Side-chain swaps in a nanobody against a bacterial hydrolase

The starting design is a nanobody that sits with all three CDR loops against its target, an alpha/beta fold hydrolase from Enterobacteriaceae. All structures and binding outcomes here are computed, with no experimental measurements behind them.

Target sequence: MNTIYERGASPFIPGFELRDVVLENGIMLRVAIGGSGAPLVMLHGHPQNHVTWRKVAPELAKYYTVILPDLRGYGDSSKPASDETHRPYSKRVMANDIVMLMNALQIQTFSFIGDG

Starting nanobody: QVQLQESGGGLVQAGGSLRLSCAASGTDIYNLAVGWYRQAPGKERELVASIRLQVLTNYADSVKGRFTISRDNAKNTVYLQMNSLKPEDTAVYYCAVALYAGGYSAEDYDYWGQGTQVTVSS

The predicted pose of the binder on its target:
Amino acid sequence: MNTIYERGASPFIPGFELRDVVLENGIMLRVAIGGSGAPLVMLHGHPQNHVTWRKVAPELAKYYTVILPDLRGYGDSSKPASDETHRPYSKRVMANDIVMLMNALQIQTFSFIGDG
Amino acid sequence: QVQLQESGGGLVQAGGSLRLSCAASGTDIYNLAVGWYRQAPGKERELVASIRLQVLTNYADSVKGRFTISRDNAKNTVYLQMNSLKPEDTAVYYCAVALYAGGYSAEDYDYWGQGTQVTVSS
């Protein structure tokens, strides 16, 4: 089953390409990817999207394969409805999205940077 | 010293298949962006296929559905499986590895093999 879709070059981050990745839980994450080397995932904070990294990601891409997802609810990723519990946007649920993203990309080990 | 050795080229009839190999030494290429380029006489070198990490592949439109890039990490080797070959695929094929740059364009690739000739007869 193909879960990774090509979406062309990033218009915002030189040298990066866009993919849409459909996770096992049905969430689609927009991801910008560039560089070569060990995988480094960079997670934006609220209310941003992956473009927040545009000034640092190209430099890091000289040393890492840099992976910049839009978290659920942000940018061009799926935006499931929230409810009174806010569970669809809990830290646990959003962290699980990243685990599923790494599984879809067949990445077993990675480093990350969060904008916490 | 990073070295890349292509193999698997040759003469093949139209409609046939070849599998090119790019064996790397001097560094692990497991996480590195690897590209296959080709150059026909009198033409510019063009990207055929590339791979980042394990599954992030990209293909030139002219080869989509016919060519498949893959890697064998145990052998430190990247492959290009070429099916349904056409005379237009005739070229020297080069593999390239991006050690220090993003591997987005040919200028980003730091190391290149010597090339292997693919000739497709009609």

Numbering is sequential along each chain, with no antibody scheme. In CDR2, binder L53, V55 and L56 cover a largely hydrophobic patch around target L105 and I107, while binder R52 pairs with target E17. Binder N31, A33 and A98 make backbone hydrogen bonds to the target loop at S36 and G37.

1. What is the verdict on V55F/G102A? Binder V55 rests on target L105 and Q106, and G102 grazes target G35, S36 and A61. Strongly unfavourable: predicted binding is far weaker. No reliable pose emerges. The phenylalanine ring may be too bulky, but the two swaps cannot be separated. The starting design remains the reference, the best so far, on which the next variant is built.

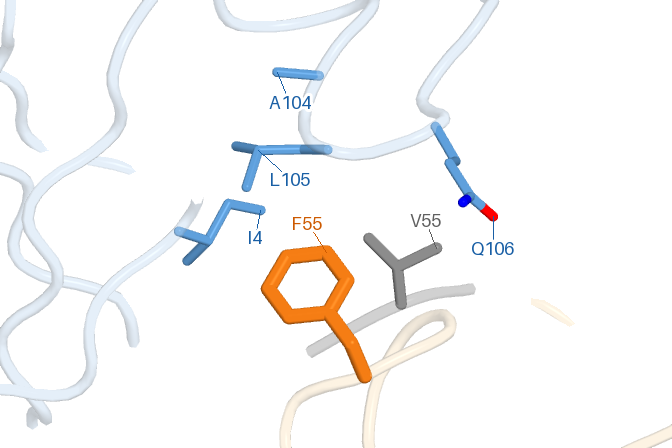
V55F beside target I4, A104, L105 and Q106, with the old side chain gray, the new one orange and target residues blue. Dashes in these pictures mark polar contacts in a single prediction; the text counts only contacts that most of the models share.

2. Is Y104R/S105R good or bad news for binding? In CDR3, Y104 lies against target A9 and G15, while S105 has no lasting contact. Good news: predicted binding rises, and this variant becomes the reference. R104 only brushes target E17 and R105 stays free, but binder V55 gains packing against target I4, and Y100 against target K62. The added positive charge may suit the nearby acidic residues.

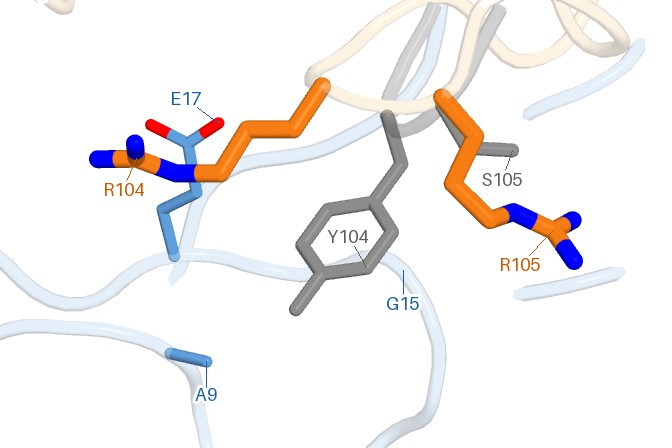
Y104R/S105R with target A9, G15 and E17.

3. Consider V34M/R52L/A101G. Does it raise, lower or preserve binding? Binder R52 forms a salt bridge with target E17, leans on G34 and hydrogen-bonds to the G35 backbone. Binder A101 also bonds to that backbone, and V34 is off the interface. It lowers predicted binding. L52 touches only target T65, M34 and G101 make no steady contact, and the neighbouring CDR2 packing shifts. Losing arginine's polar bonds is the likeliest cost.

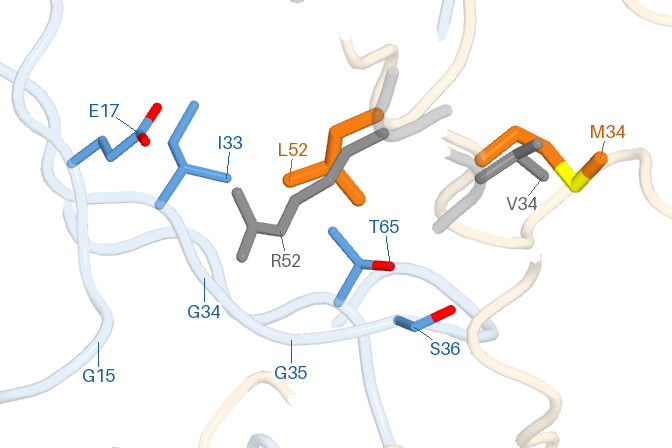
R52L/V34M with target E17, G34, G35 and T65.

4. What is the verdict on N31Q/V55L? Binder N31 sits on target G37 and A38, bonding backbone to backbone with G37, and V55 contacts target I4, L105 and Q106. Unfavourable, with weaker predicted binding. Both longer side chains keep the same partners, so the contacts do not explain the drop.

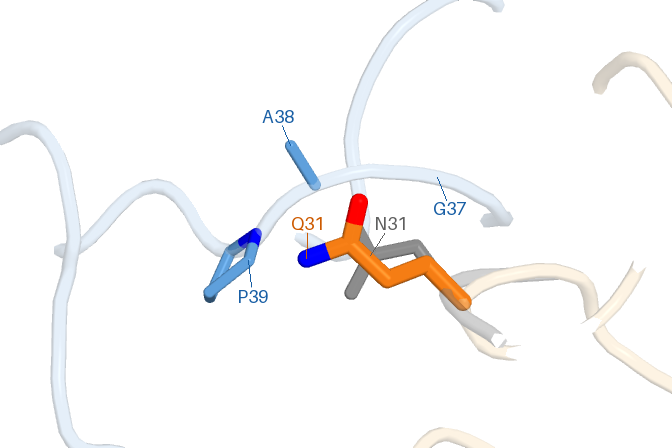
N31Q with target G37, A38 and P39.

5. Is L32N/R52T good or bad news? Binder L32 skims target S36 and G37, while R52 holds target E17, G34 and G35. Bad news: predicted binding suffers badly, and the complex has no dependable pose. Threonine is short and uncharged, so it probably cannot replace the salt bridge, though L32N may contribute.

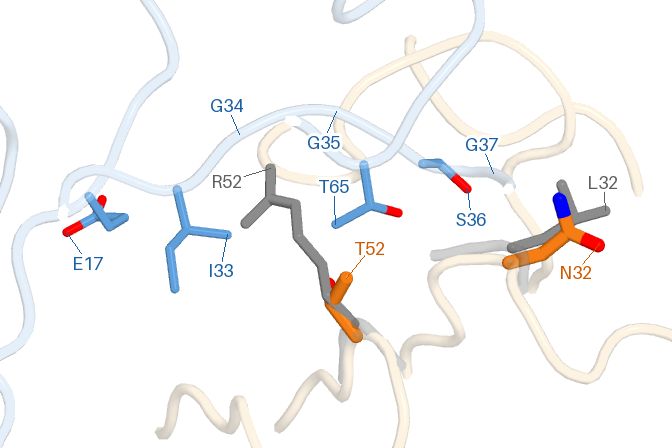
R52T/L32N with target E17, G35, S36 and G37.

6. Does V55S/T57Y raise, lower or preserve binding? Binder V55 meets target I4, L105 and Q106, and T57 makes a backbone hydrogen bond to target R19. It lowers predicted binding sharply. S55 bonds to the target L105 backbone and still touches Q106, but gives up the packing on I4 and L105. Binder Y57 keeps its backbone bond. The new hydrogen bond may be poor compensation for lost hydrophobic contact.

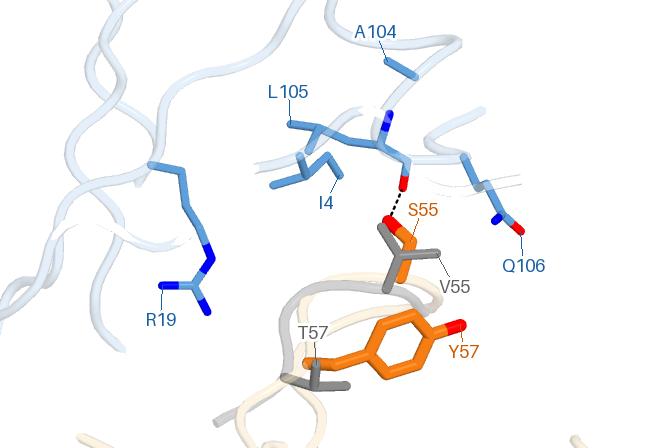
V55S/T57Y with target I4, R19, L105 and Q106.

7. What is the verdict on L53F/A101S? Binder L53 nestles among target P39, T65 and I107, and A101 shares a backbone bond with target G35. Neutral: predicted binding is about unchanged, and the reference stays. F53 keeps the same partners, S101 loses the bond, and binder Q54 picks up target Q106. The site around binder position 53 seems to have room for a larger hydrophobic group.

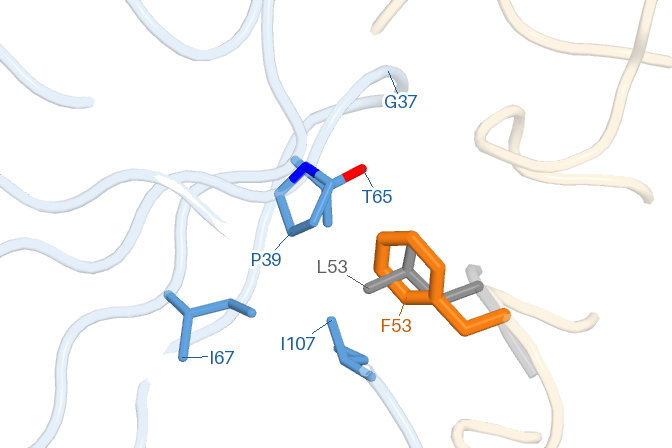
L53F with target P39, T65 and I107.

8. Is T57N/Y59Q good or bad news? Binder T57 bonds through its backbone to target R19, and Y59 lightly touches target E6. Bad news: computed binding falls steeply. N57 keeps the bond, Q59 has no steady partner, and binder L53 slips off target P39. These modest changes do not fully explain so large a fall.

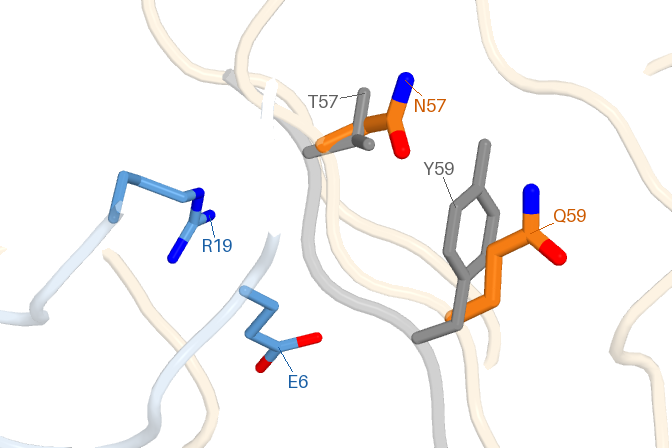
T57N/Y59Q with target E6 and R19.

9. Consider T57S/L99P. Does binding rise, fall or hold? Binder T57 has its backbone bond to target R19, and L99 grazes target S36 and K62. Predicted binding falls a long way, with no trustworthy pose. Proline restricts the backbone and could distort CDR3 next to binder A98, but a cost from T57S cannot be excluded.

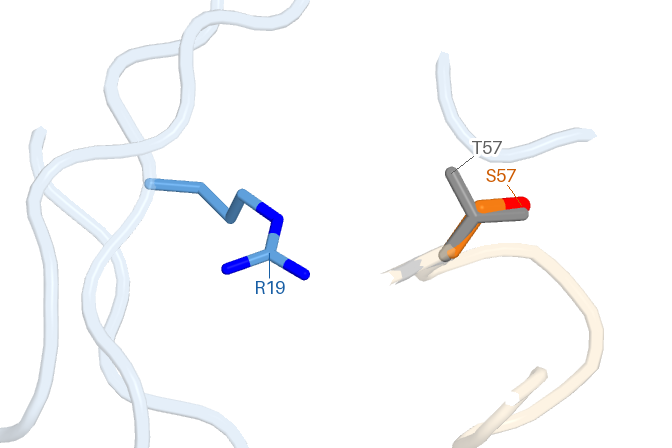
T57S laid onto the earlier design's pose, beside target R19.

10. What is the verdict on V55F/N58K/Y100W? Binder V55 contacts target I4, L105 and Q106, N58 hydrogen-bonds to target E17 and R19, and Y100 rests on target K62. Very unfavourable: modelled binding is much weaker, and the pose is unresolved. Both variants carrying V55F end this way, which suggests crowding, although lysine near target R19 or the larger tryptophan could also hurt.

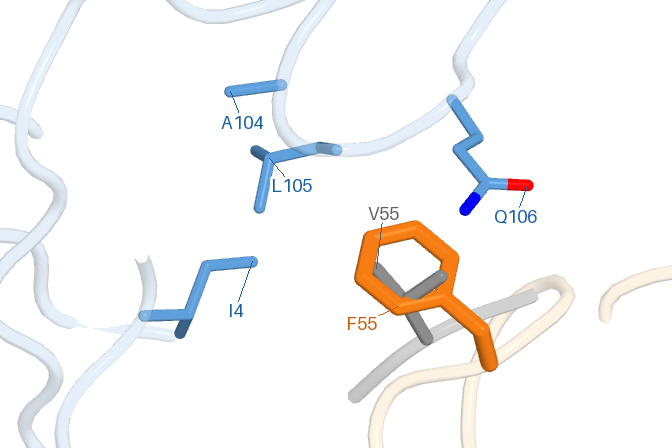
V55F with target I4, A104, L105 and Q106.

11. Is Y30K/A101G good or bad news? Binder Y30 has no lasting contact, and A101 bonds backbone to backbone with target G35. Good news: predicted binding improves, making this the new reference. K30 stays off the target, while G101 loses the bond and merely brushes target G35, S36 and A61. The contacts leave the gain unexplained.

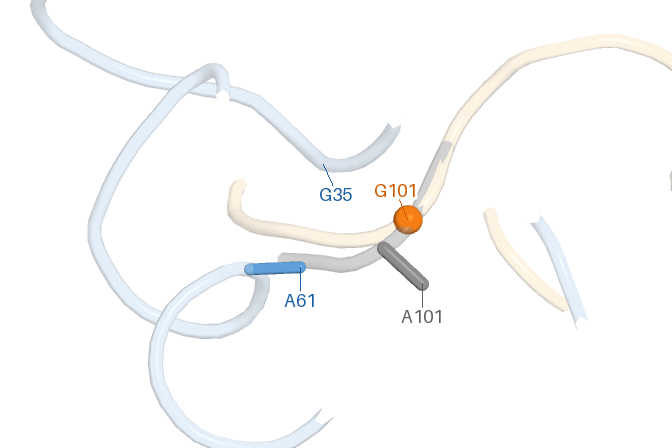
A101G with target G35 and A61.

12. Does L32F/R52I raise, lower or preserve binding? Binder L32 skims target S36 and G37, while R52 bonds to target E17 and G35 and lies against G34 and T65. It greatly lowers predicted binding. F32 settles more closely on target S36 and G37, but I52 only grazes target G35 and T65. The extra packing apparently cannot offset the missing salt bridge and hydrogen bond.

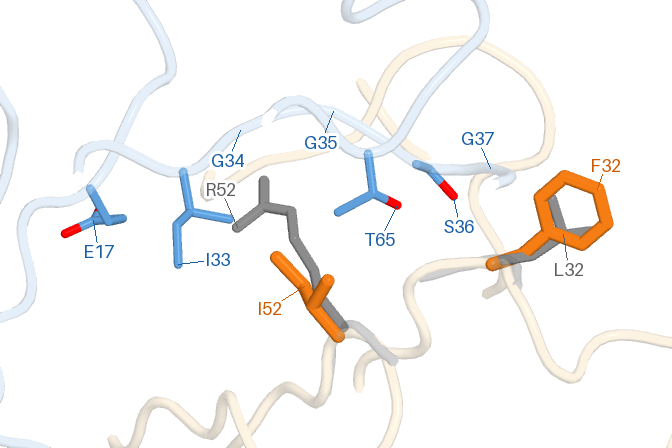
R52I/L32F with target E17, G35, S36, G37 and T65.

13. What is the verdict on L53S/G103A? Binder L53 sits among target P39, T65 and I107, and G103 just reaches target E17. Strongly unfavourable, with far weaker predicted binding. S53 trades its packing for a hydrogen bond to the target L105 backbone, and A103 makes no steady contact. New backbone bonds link binder N31 to target T65 and binder G101 to target K62. Since phenylalanine is tolerated at position 53, lost hydrophobic bulk is the likely problem.

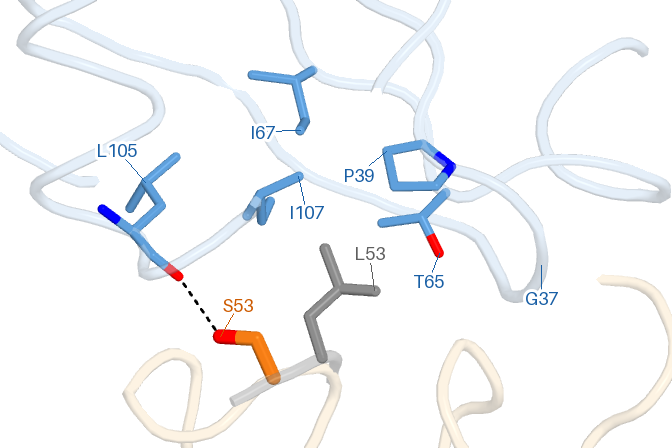
L53S with target P39, T65, L105 and I107.

14. Is L56T/T57I good or bad news? Binder L56 presses against target I33 and L105, and T57 bonds to target R19. Bad news: expected binding drops severely, and no convincing pose appears. Threonine at 56 probably covers the hydrophobic patch less well. Every variant that replaces T57 also fares far worse, though always alongside another swap.

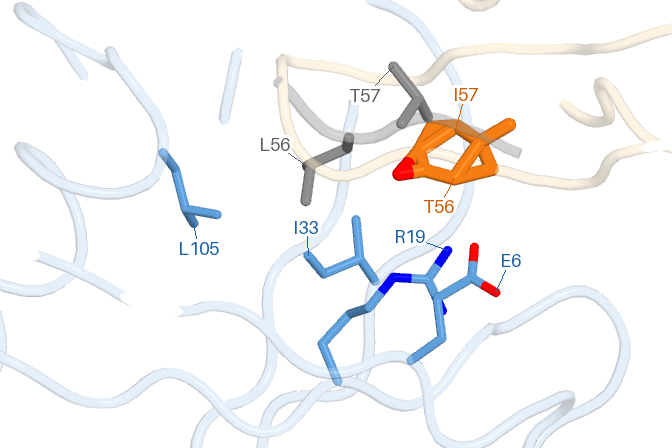
L56T/T57I with target E6, R19, I33 and L105.

15. Consider V34M/N58S/D108S. Does it raise, lower or preserve binding? Binder N58 now hydrogen-bonds to target E17, while V34 and D108 have no steady contact. It raises predicted binding, and the variant becomes the reference. S58 bonds to target E6 and R19, binder K64 loses its salt bridge to target E6, and binder M34 and S108 stay off the interface. Serine may fit this polar spot better, though the other swaps could help indirectly.

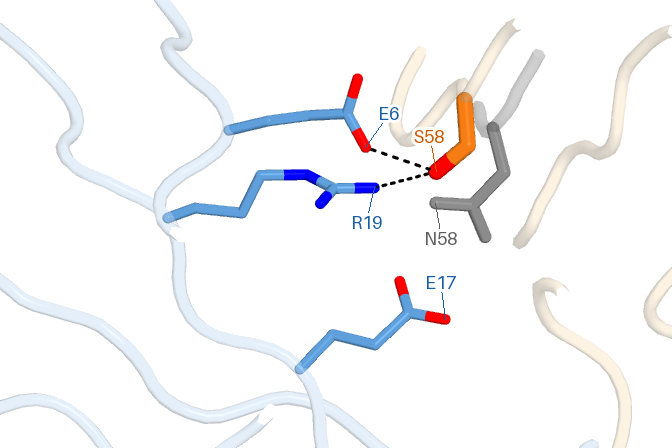
N58S with target E6, E17 and R19.

16. What is the verdict on L32I/A33P/R52E? Binder L32 brushes target S36 and G37, A33 makes a backbone bond to target S36, and R52 engages target E17, G34 and G35. Very unfavourable: predicted binding is far weaker. I32 grazes target S36, and P33, lacking an amide hydrogen, touches it without bonding. E52 only skims target I33 and G35. Some contacts form elsewhere, but packing on target P39 and K62 is lost. Glutamate forfeits the salt bridge and probably repels target E17.

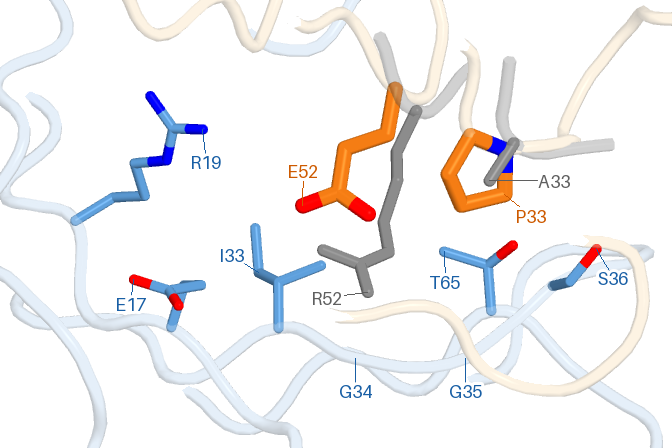
R52E/A33P with target E17, I33, G35 and S36.

The best design overall is variant 15, which carries Y30K/V34M/N58S/A101G/Y104R/S105R/D108S. It is predicted to bind far better than the start, with a confidently modelled interface in which binder R104 forms a salt bridge with target E6.

Final nanobody: QVQLQESGGGLVQAGGSLRLSCAASGTDIKNLAMGWYRQAPGKERELVASIRLQVLTSYADSVKGRFTISRDNAKNTVYLQMNSLKPEDTAVYYCAVALYGGGRRAESYDYWGQGTQVTVSS

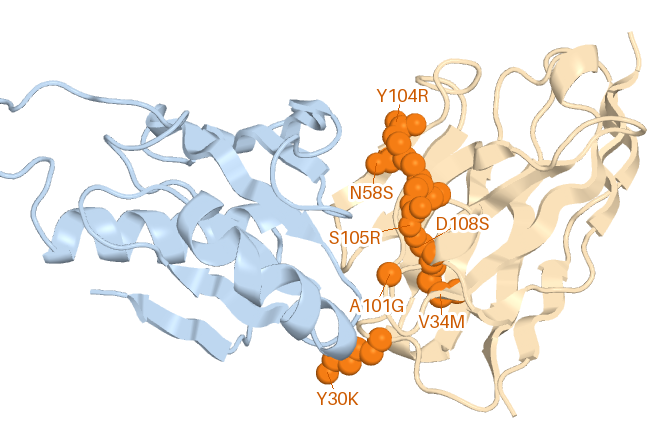
The whole final complex, with the target pale blue, the binder pale orange and side chains that differ from the start as orange spheres.

The predictions favour an interface centred on CDR2. Binder position 52 wants arginine, which reaches both target E17 and the G35 backbone. Every variant replacing it loses ground, and the two swaps accompanying R52L each reappear in an improved design, which points to the arginine. The target's hydrophobic patch favours leucine or phenylalanine at binder position 53, compact valine at 55 and leucine at 56. Threonine is the safest choice at 57, and a small hydrogen-bonding residue at 58 suits target E6 and R19.

Around this core, the predictions favour keeping the backbone bonds from binder N31, A33 and A98 to the target loop, Y100 against target K62, and a positive side chain at 104 near target E6. They argue against neutral or acidic residues at binder position 52, small polar residues at 53, 55 or 56, extra bulk at 55, and proline at 33 or 99. Because every variant combines swaps, these preferences for single positions remain inferences.